A loop tryptophan, two residues from a second tryptophan on a strand, marked the site on the target, a head-tail adaptor protein from Actinomycetes.

Target sequence: MMFYGESVVVRTAGTVTDPYSGQAVPSWDATPIERTVDNVLVADGGSTEPQQDARNSVDSDFDLIFQAGSVPPSAQDRVVVRGLVCEVAGRPFLWRWPGSGDDAGTVVKVKIREG

Starting nanobody: QVQLVESGGGLVQAGGSLRLSCAVSGRTYSVIDVGWFRQAPGKEREFVAGIILAFGLTYVADSAKGRFTISRDNAKNSVYLQMDSLKPEDTALYYCAAEVTLSSPKKPLSDEADYWGQGTQVTVSS

Co-folded model of the target and the binder:
Amino acid sequence: MMFYGESVVVRTAGTVTDPYSGQAVPSWDATPIERTVDNVLVADGGSTEPQQDARNSVDSDFDLIFQAGSVPPSAQDRVVVRGLVCEVAGRPFLWRWPGSGDDAGTVVKVKIREG
Amino acid sequence: QVQLVESGGGLVQAGGSLRLSCAVSGRTYSVIDVGWFRQAPGKEREFVAGIILAFGLTYVADSAKGRFTISRDNAKNSVYLQMDSLKPEDTALYYCAAEVTLSSPKKPLSDEADYWGQGTQVTVSS
Repeated sequence: MMFYGESVVVRTAGTVTDPYSGQAVPSWDATPIERTVDNVLVADGGSTEPQQDARNSVDSDFDLIFQAGSVPPSAQDRVVVRGLVCEVAGRPFLWRWPGSGDDAGTVVKVKIREG
Repeated sequence: QVQLVESGGGLVQAGGSLRLSCAVSGRTYSVIDVGWFRQAPGKEREFVAGIILAFGLTYVADSAKGRFTISRDNAKNSVYLQMDSLKPEDTALYYCAAEVTLSSPKKPLSDEADYWGQGTQVTVSS
């Protein structure tokens, strides 16, 4: 049976009031905002061999692809993948079909968080 | 490892139809996307159509849009290219390709896909 998508949980830091500035700032000590995203393509990052075009590429434990129309994690979010809490590595980028460049999804590389 | 076997090529008159099949075997659960490429003599290999399996999202290149349809049958681990309204310009060797690993590419189904079939010849006569 060919591959199916998986569900992941995107965690966004909650906010606290900075007592000096009075402004809301992100804090992982606050309760995170969680949302489940279904049908995410989870590719193992097991091999660390860099691609020729990406010899300075970001190492990742998983490469996640979110379909067009879903809301991918931002660079500051954490993602729970297969029960493992991960951080976004680098910036998410568009995954585009060859030729026309039509939007196929958003690629998010993640690393398992020590912890 | 993944193996891809194309079938369904042949000789057809212009305006006719063919259905190509790509049977996927081996570690099929690891296959992320499958696509069809074609190469005519003296030309570079070009992308024809692709499917991202987890999304059920398909794309057909502009040269074949409205005439070709890509689909899958998960029970048979197969991907199909239905080619209608065939033109002599569609004559080529058609390859099935699959990706199981996302390198840091900016697009699915790059011309460096992980696995390739041997190809099936499609010849469209006037």

All structures were modelled and all effects on binding computed, not measured. Numbering ran sequentially along each chain, without an antibody scheme. Each binder variant was compared with the reference, the best design so far, beginning with the starting nanobody.

## Variant 1

Lysine was put in place of Leu57, which lay in CDR2 against target Trp97 and Ala104, and serine in place of CDR3's Pro105, which had no steady partner. The calculation strongly disfavored the pair. No reliable pose emerged, though a charge may have suited that nonpolar patch poorly.

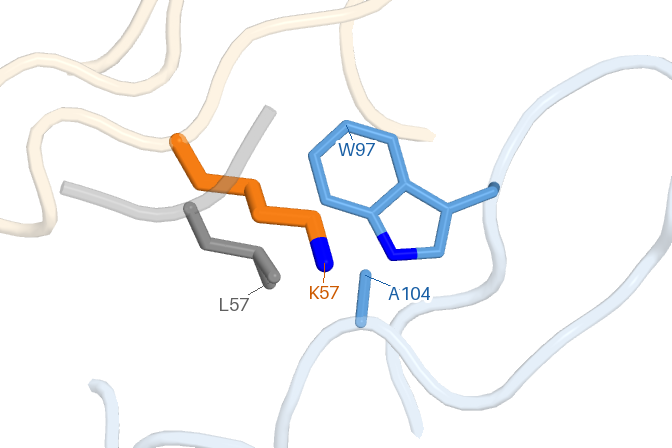
Lysine (orange) in place of binder Leu57 (gray), with target Trp97 and Ala104 (blue). Throughout, dashed lines are the polar contacts of just the one model drawn; a bond that most other predictions lack is treated as absent in the text.

## Variant 2

This variant had methionine in place of Gly50 (CDR2), which grazed target Trp97, and isoleucine in place of Lys106 (CDR3), which brushed target Phe93 through Arg96. It was expected to be a weaker binder. The complex could not be modelled confidently, leaving the cause open.

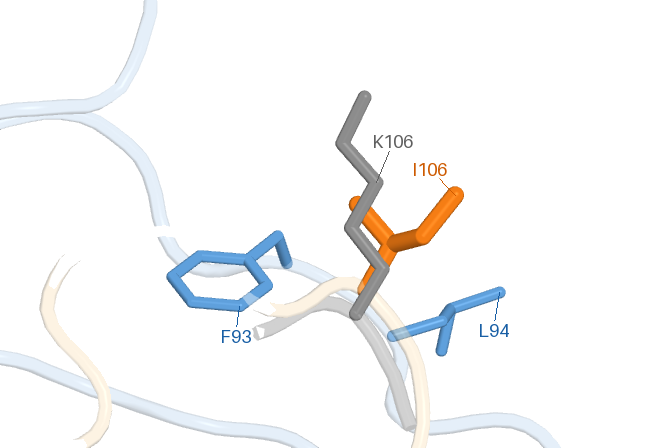
Isoleucine in place of binder Lys106, with target Phe93 and Leu94.

## Variant 3

Tryptophan went in place of Phe55 (CDR2), which rested on target Leu41, Ile65, Phe66 and Gln67. CDR3 received threonine in place of Lys107, whose backbone hydrogen-bonded to target Trp95, and valine in place of Pro108, which touched target Trp95, Arg96, Trp97 and Ala104. The trio came out ahead in the prediction and became the reference.

Trp55 kept the old contacts, reached target Trp95 and hydrogen-bonded to the target's Asn39 backbone. Thr107 traded its bond for contact with target Pro98, while Val108 formed a backbone-to-backbone hydrogen bond with target Arg96. Tryptophan's ring and valine's backbone each supplied an NH their predecessors lacked, a plausible benefit, although no substitution was tested alone.

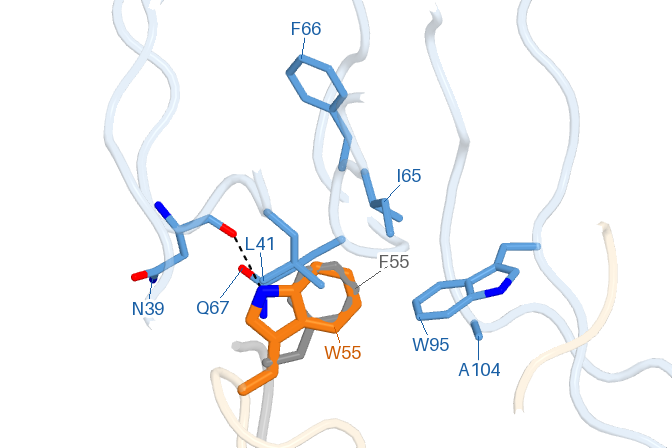
Tryptophan in place of binder Phe55, with target Asn39, Leu41, Ile65, Phe66, Gln67 and Trp95.

## Variant 4

CDR1 took methionine in place of Val31 and phenylalanine in place of Asp33, residues that skimmed target Phe3 and Trp95, respectively. Together they were predicted to be very damaging. Met31 remained peripheral and Phe33 met target Trp97, while binder Ile52 lost target Trp95. The new ring may have disturbed neighboring packing.

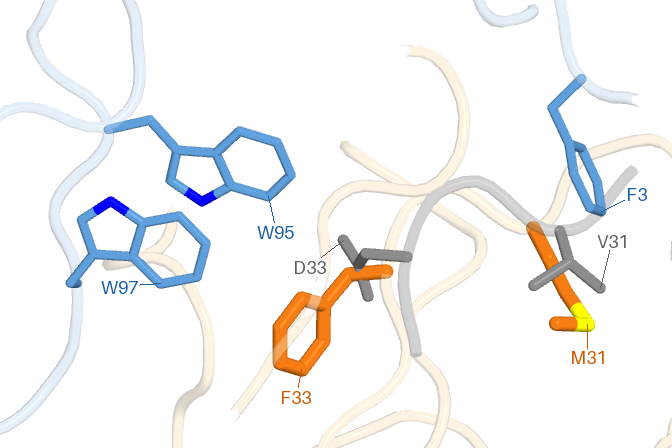
Phenylalanine in place of binder Asp33 and methionine in place of Val31, with target Phe3, Trp95 and Trp97.

## Variant 5

In CDR2, arginine stood in place of Leu53, which lightly touched target Met2 and Phe3, and glutamine in place of Tyr59, which lay against target Trp97 and Asp102 and hydrogen-bonded to Ser100 and Asp102. This was expected to hurt greatly. There was no dependable pose, but losing tyrosine's combined ring and hydroxyl was a possible cause.

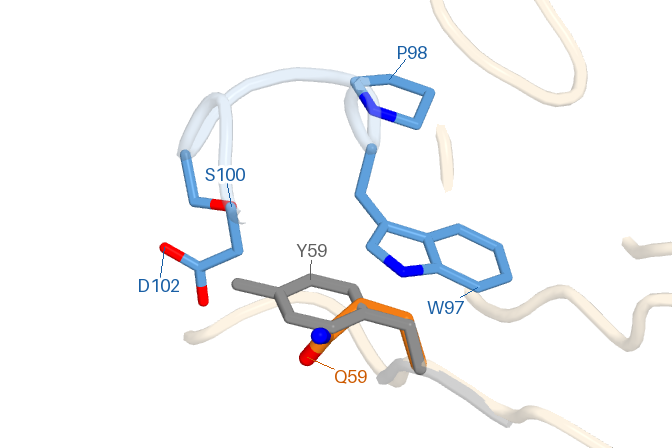
Glutamine in place of binder Tyr59, overlaid on the earlier pose, with target Trp97, Pro98, Ser100 and Asp102.

## Variant 6

Glutamate was tried in place of Gly50, at the edge of target Trp97, with isoleucine in place of Leu57, which leaned on that tryptophan. The variant fell far behind in the prediction and could not be placed confidently. Considered alongside variant 2, it suggested little room at position 50, though both had a second substitution.

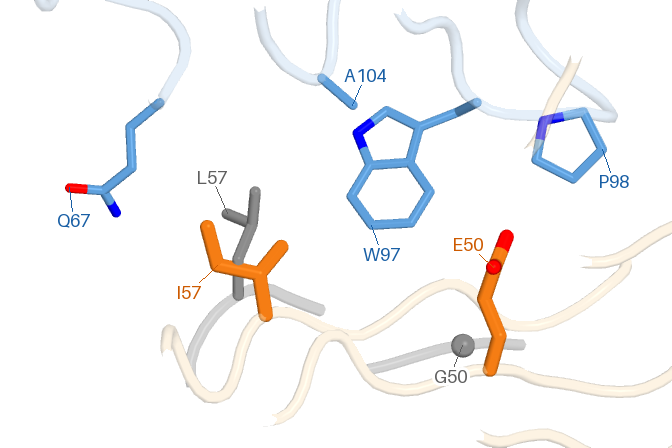
Isoleucine in place of binder Leu57 and glutamate in place of Gly50, with target Gln67, Trp97, Pro98 and Ala104.

## Variant 7

Isoleucine in place of Thr28 (CDR1), which grazed target Met1 and Met2, accompanied tryptophan in place of Val108, which sat against target Trp95 through Arg96 to Trp97. A much weaker binder was expected. Trp108 touched target Trp97 and Pro98, but binder positions 106 and 108 both lost their backbone bonds to target Arg96. The bulky ring probably pushed the backbones apart.

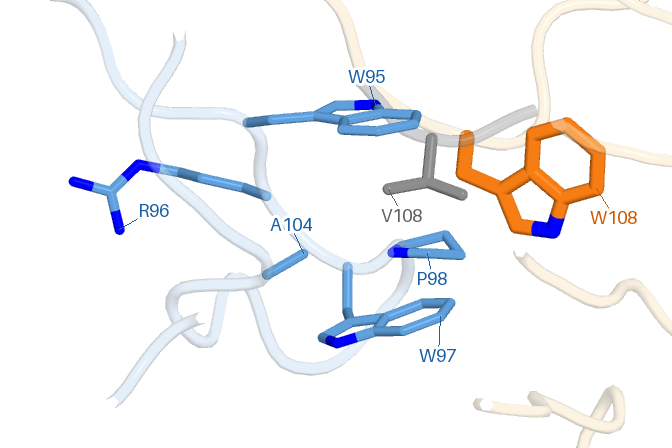
Tryptophan in place of binder Val108, with target Trp95 through Pro98 and Ala104.

## Variant 8

Methionine in place of Val31, near target Phe3, was paired with phenylalanine in place of Val108, the backbone partner of target Arg96. The combination was heavily disfavored by the calculation. Without a trustworthy pose, crowding at position 108 remained a conjecture.

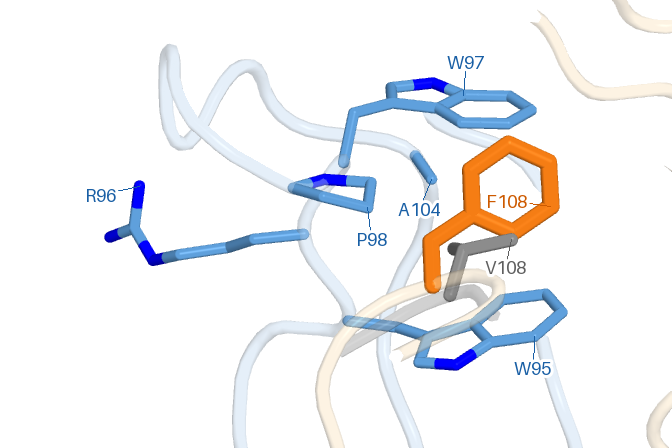
Phenylalanine in place of binder Val108, overlaid on the earlier pose, with target Trp95 through Pro98 and Ala104.

## Variant 9

CDR3 received glycine in place of Lys106 and aspartate in place of Glu112. In the reference, Lys106 made a salt bridge to target Asp53, touched Phe93 and shared a backbone hydrogen bond with Arg96; binder Glu112 had no lasting contact. The pair was predicted to be advantageous and was carried forward.

Gly106 kept only the backbone bond, Asp112 remained unengaged, and binder Leu102 gained target Asp63. The salt bridge thus appeared dispensable. Glycine may have let the loop settle more easily, but the contacts did not clearly explain the gain.

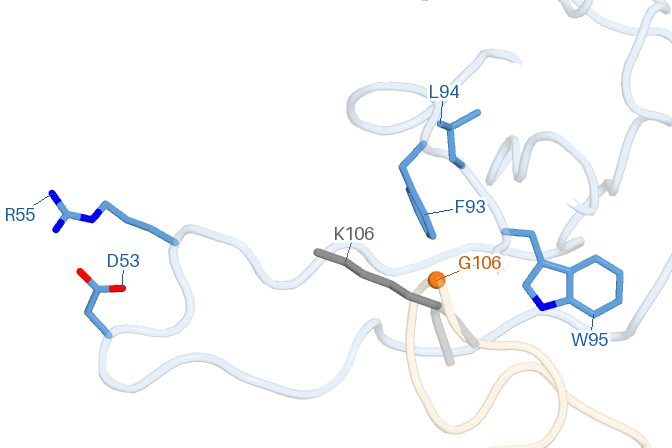
Glycine in place of binder Lys106, with target Asp53, Arg55 and Phe93 through Trp95.

## Variant 10

Two starting residues returned: lysine in place of Gly106 and proline in place of Val108, both backbone partners of target Arg96. The prediction put this variant far behind. Lys106 retained its bond, whereas Pro108 kept the packing but, lacking an NH, lost the bond. Because the setback exceeded variant 9's gain, proline likely contributed.

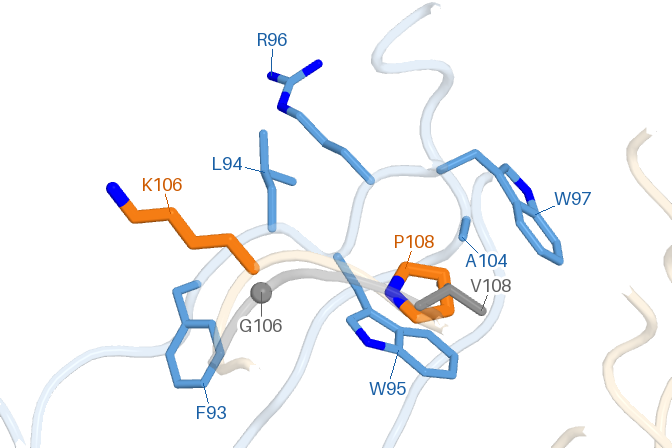
Proline in place of binder Val108 and lysine in place of Gly106, with target Phe93 through Trp97.

## Variant 11

Serine went in place of Thr28, by now hydrogen-bonded to the target's Met1 backbone, and tyrosine in place of Val108, which contacted target Trp95 through Trp97. The substitutions were expected to hurt badly. Ser28 only brushed Met1. Tyr108 preserved the backbone bond to target Arg96, yet binder Phe47 and Trp55 lost target Trp97 and Trp95, respectively, suggesting that bulk could disturb packing even with that bond intact.

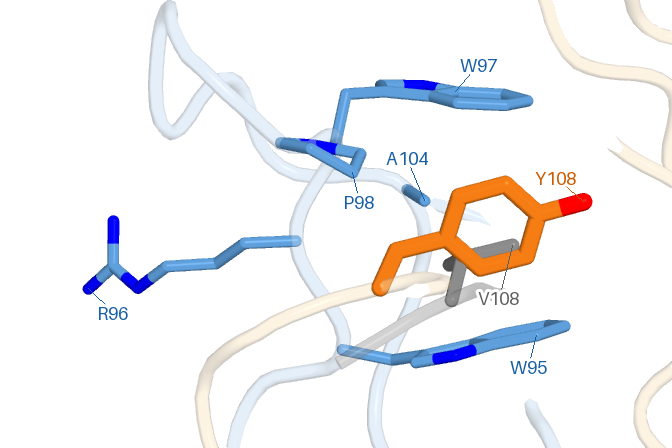
Tyrosine in place of binder Val108, with target Trp95 through Pro98 and Ala104.

## Variant 12

This variant carried isoleucine in place of Leu53, which touched target Met2, and proline in place of Leu102 (CDR3), which contacted target Asp63, Ile65, Trp95 and Val107. The calculation favored it, making it the reference.

Ile53 added target Phe3, and Pro102 kept leucine's partners. Binder Arg27 gained a salt bridge to target Asp44, and binder Ile32 reached target Trp95. A closer fit to the nonpolar N-terminus, a stiffer CDR3, or both could have been responsible.

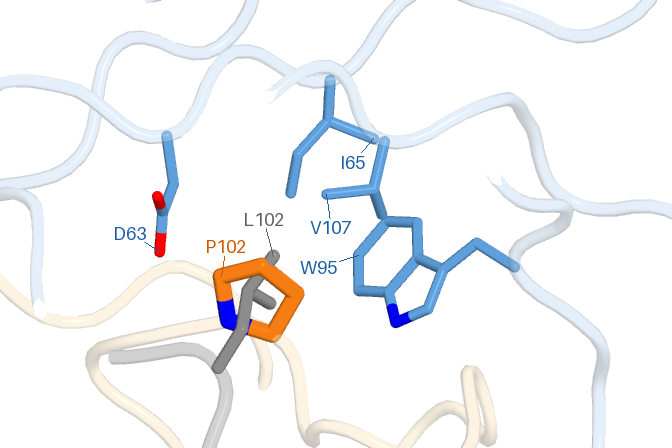
Proline in place of binder Leu102, with target Asp63, Ile65, Trp95 and Val107.

## Variant 13

Tyrosine stood in place of Ile32 (CDR1), which lay against target Phe3 and Trp95, and phenylalanine in place of Leu109 (CDR3), which skimmed target Trp97 and Pro98. The result was predicted to be severely damaging.

Tyr32 added target Leu41 and Ile65, and Phe109 settled against target Trp97 and Pro98. However, binder Phe47 lost target Trp97, and binder Tyr59 lost target Ser100 and Asp102. The larger rings apparently gained contacts at the expense of established ones.

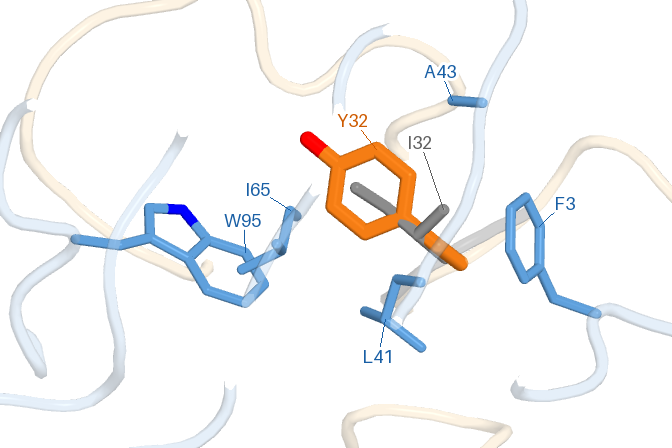
Tyrosine in place of binder Ile32, with target Phe3, Leu41, Ala43, Ile65 and Trp95.

## Variant 14

The substitutions were isoleucine in place of Ser30 (CDR1), near target Phe3; valine in place of Tyr59, which engaged target Trp97, Ser100 and Asp102; and lysine in place of Gly106, bonded to target Arg96. This was expected to be a far weaker binder. Ile30 stayed marginal, Val59 reached only target Trp97, and Lys106 lacked the backbone bond. Losing hydrogen bonds in two loops was a likely cost.

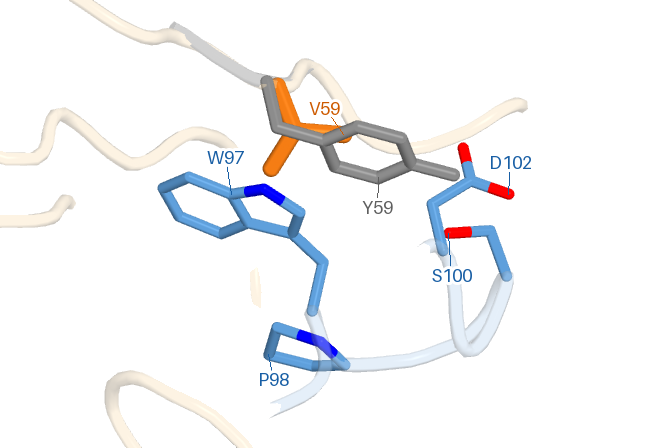
Valine in place of binder Tyr59, with target Trp97, Pro98, Ser100 and Asp102.

## Variant 15

Valine went in place of Ile52 (CDR2), which touched target Trp95 and Trp97, with alanine in place of Gly106 and tyrosine in place of Val108, both bonded to the target's Arg96 backbone. The calculation disfavored the set by a wide margin.

Val52 kept both tryptophans, but Ala106 lost steady contact. Tyr108 left the tryptophans, touching target Gly101 and hydrogen-bonding to Arg96 without the former backbone pairing. CDR3 had probably shifted out of position.

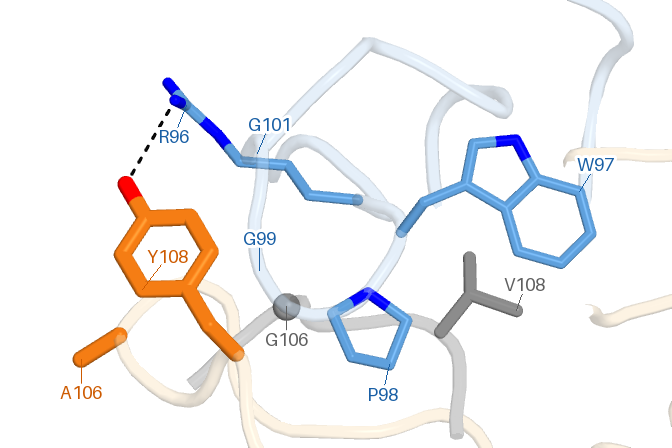
Tyrosine in place of binder Val108 and alanine in place of Gly106, with the old binder overlaid on the new pose beside target Arg96 through Gly99 and Gly101.

## The resulting design

Variant 12 was the best overall, far ahead of the start in the prediction. It combined Ile53, Trp55, Pro102, Gly106, Thr107, Val108 and Asp112.

Final sequence: QVQLVESGGGLVQAGGSLRLSCAVSGRTYSVIDVGWFRQAPGKEREFVAGIIIAWGLTYVADSAKGRFTISRDNAKNSVYLQMDSLKPEDTALYYCAAEVTPSSPGTVLSDDADYWGQGTQVTVSS

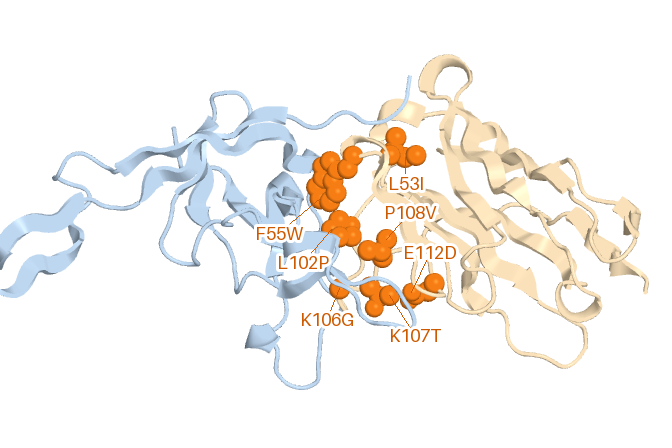
The final complex, with the target pale blue, the binder pale orange and side chains differing from the start as orange spheres.

The predictions favored a binder that surrounded target Trp95 and Trp97 with nonpolar side chains: Ile32, Phe47, Ile52, Leu57, Pro102 and Val108. Aromatics able to hydrogen-bond suited binder positions 55 (tryptophan) and 59 (tyrosine), while Ile53 covered the target's N-terminal Met2 and Phe3. In CDR3, the preferred arrangement was glycine at 106 and compact valine at 108, both paired with the backbone of target Arg96.

Substitutions always came in groups, so individual effects remained inferences. The most consistent warning was against aromatics at binder position 108. The predictions also argued against restoring proline there, replacing Tyr59, enlarging Gly50, placing a charge at 57, or adding rings at 32, 33 or 109, where new contacts came with the loss of existing ones.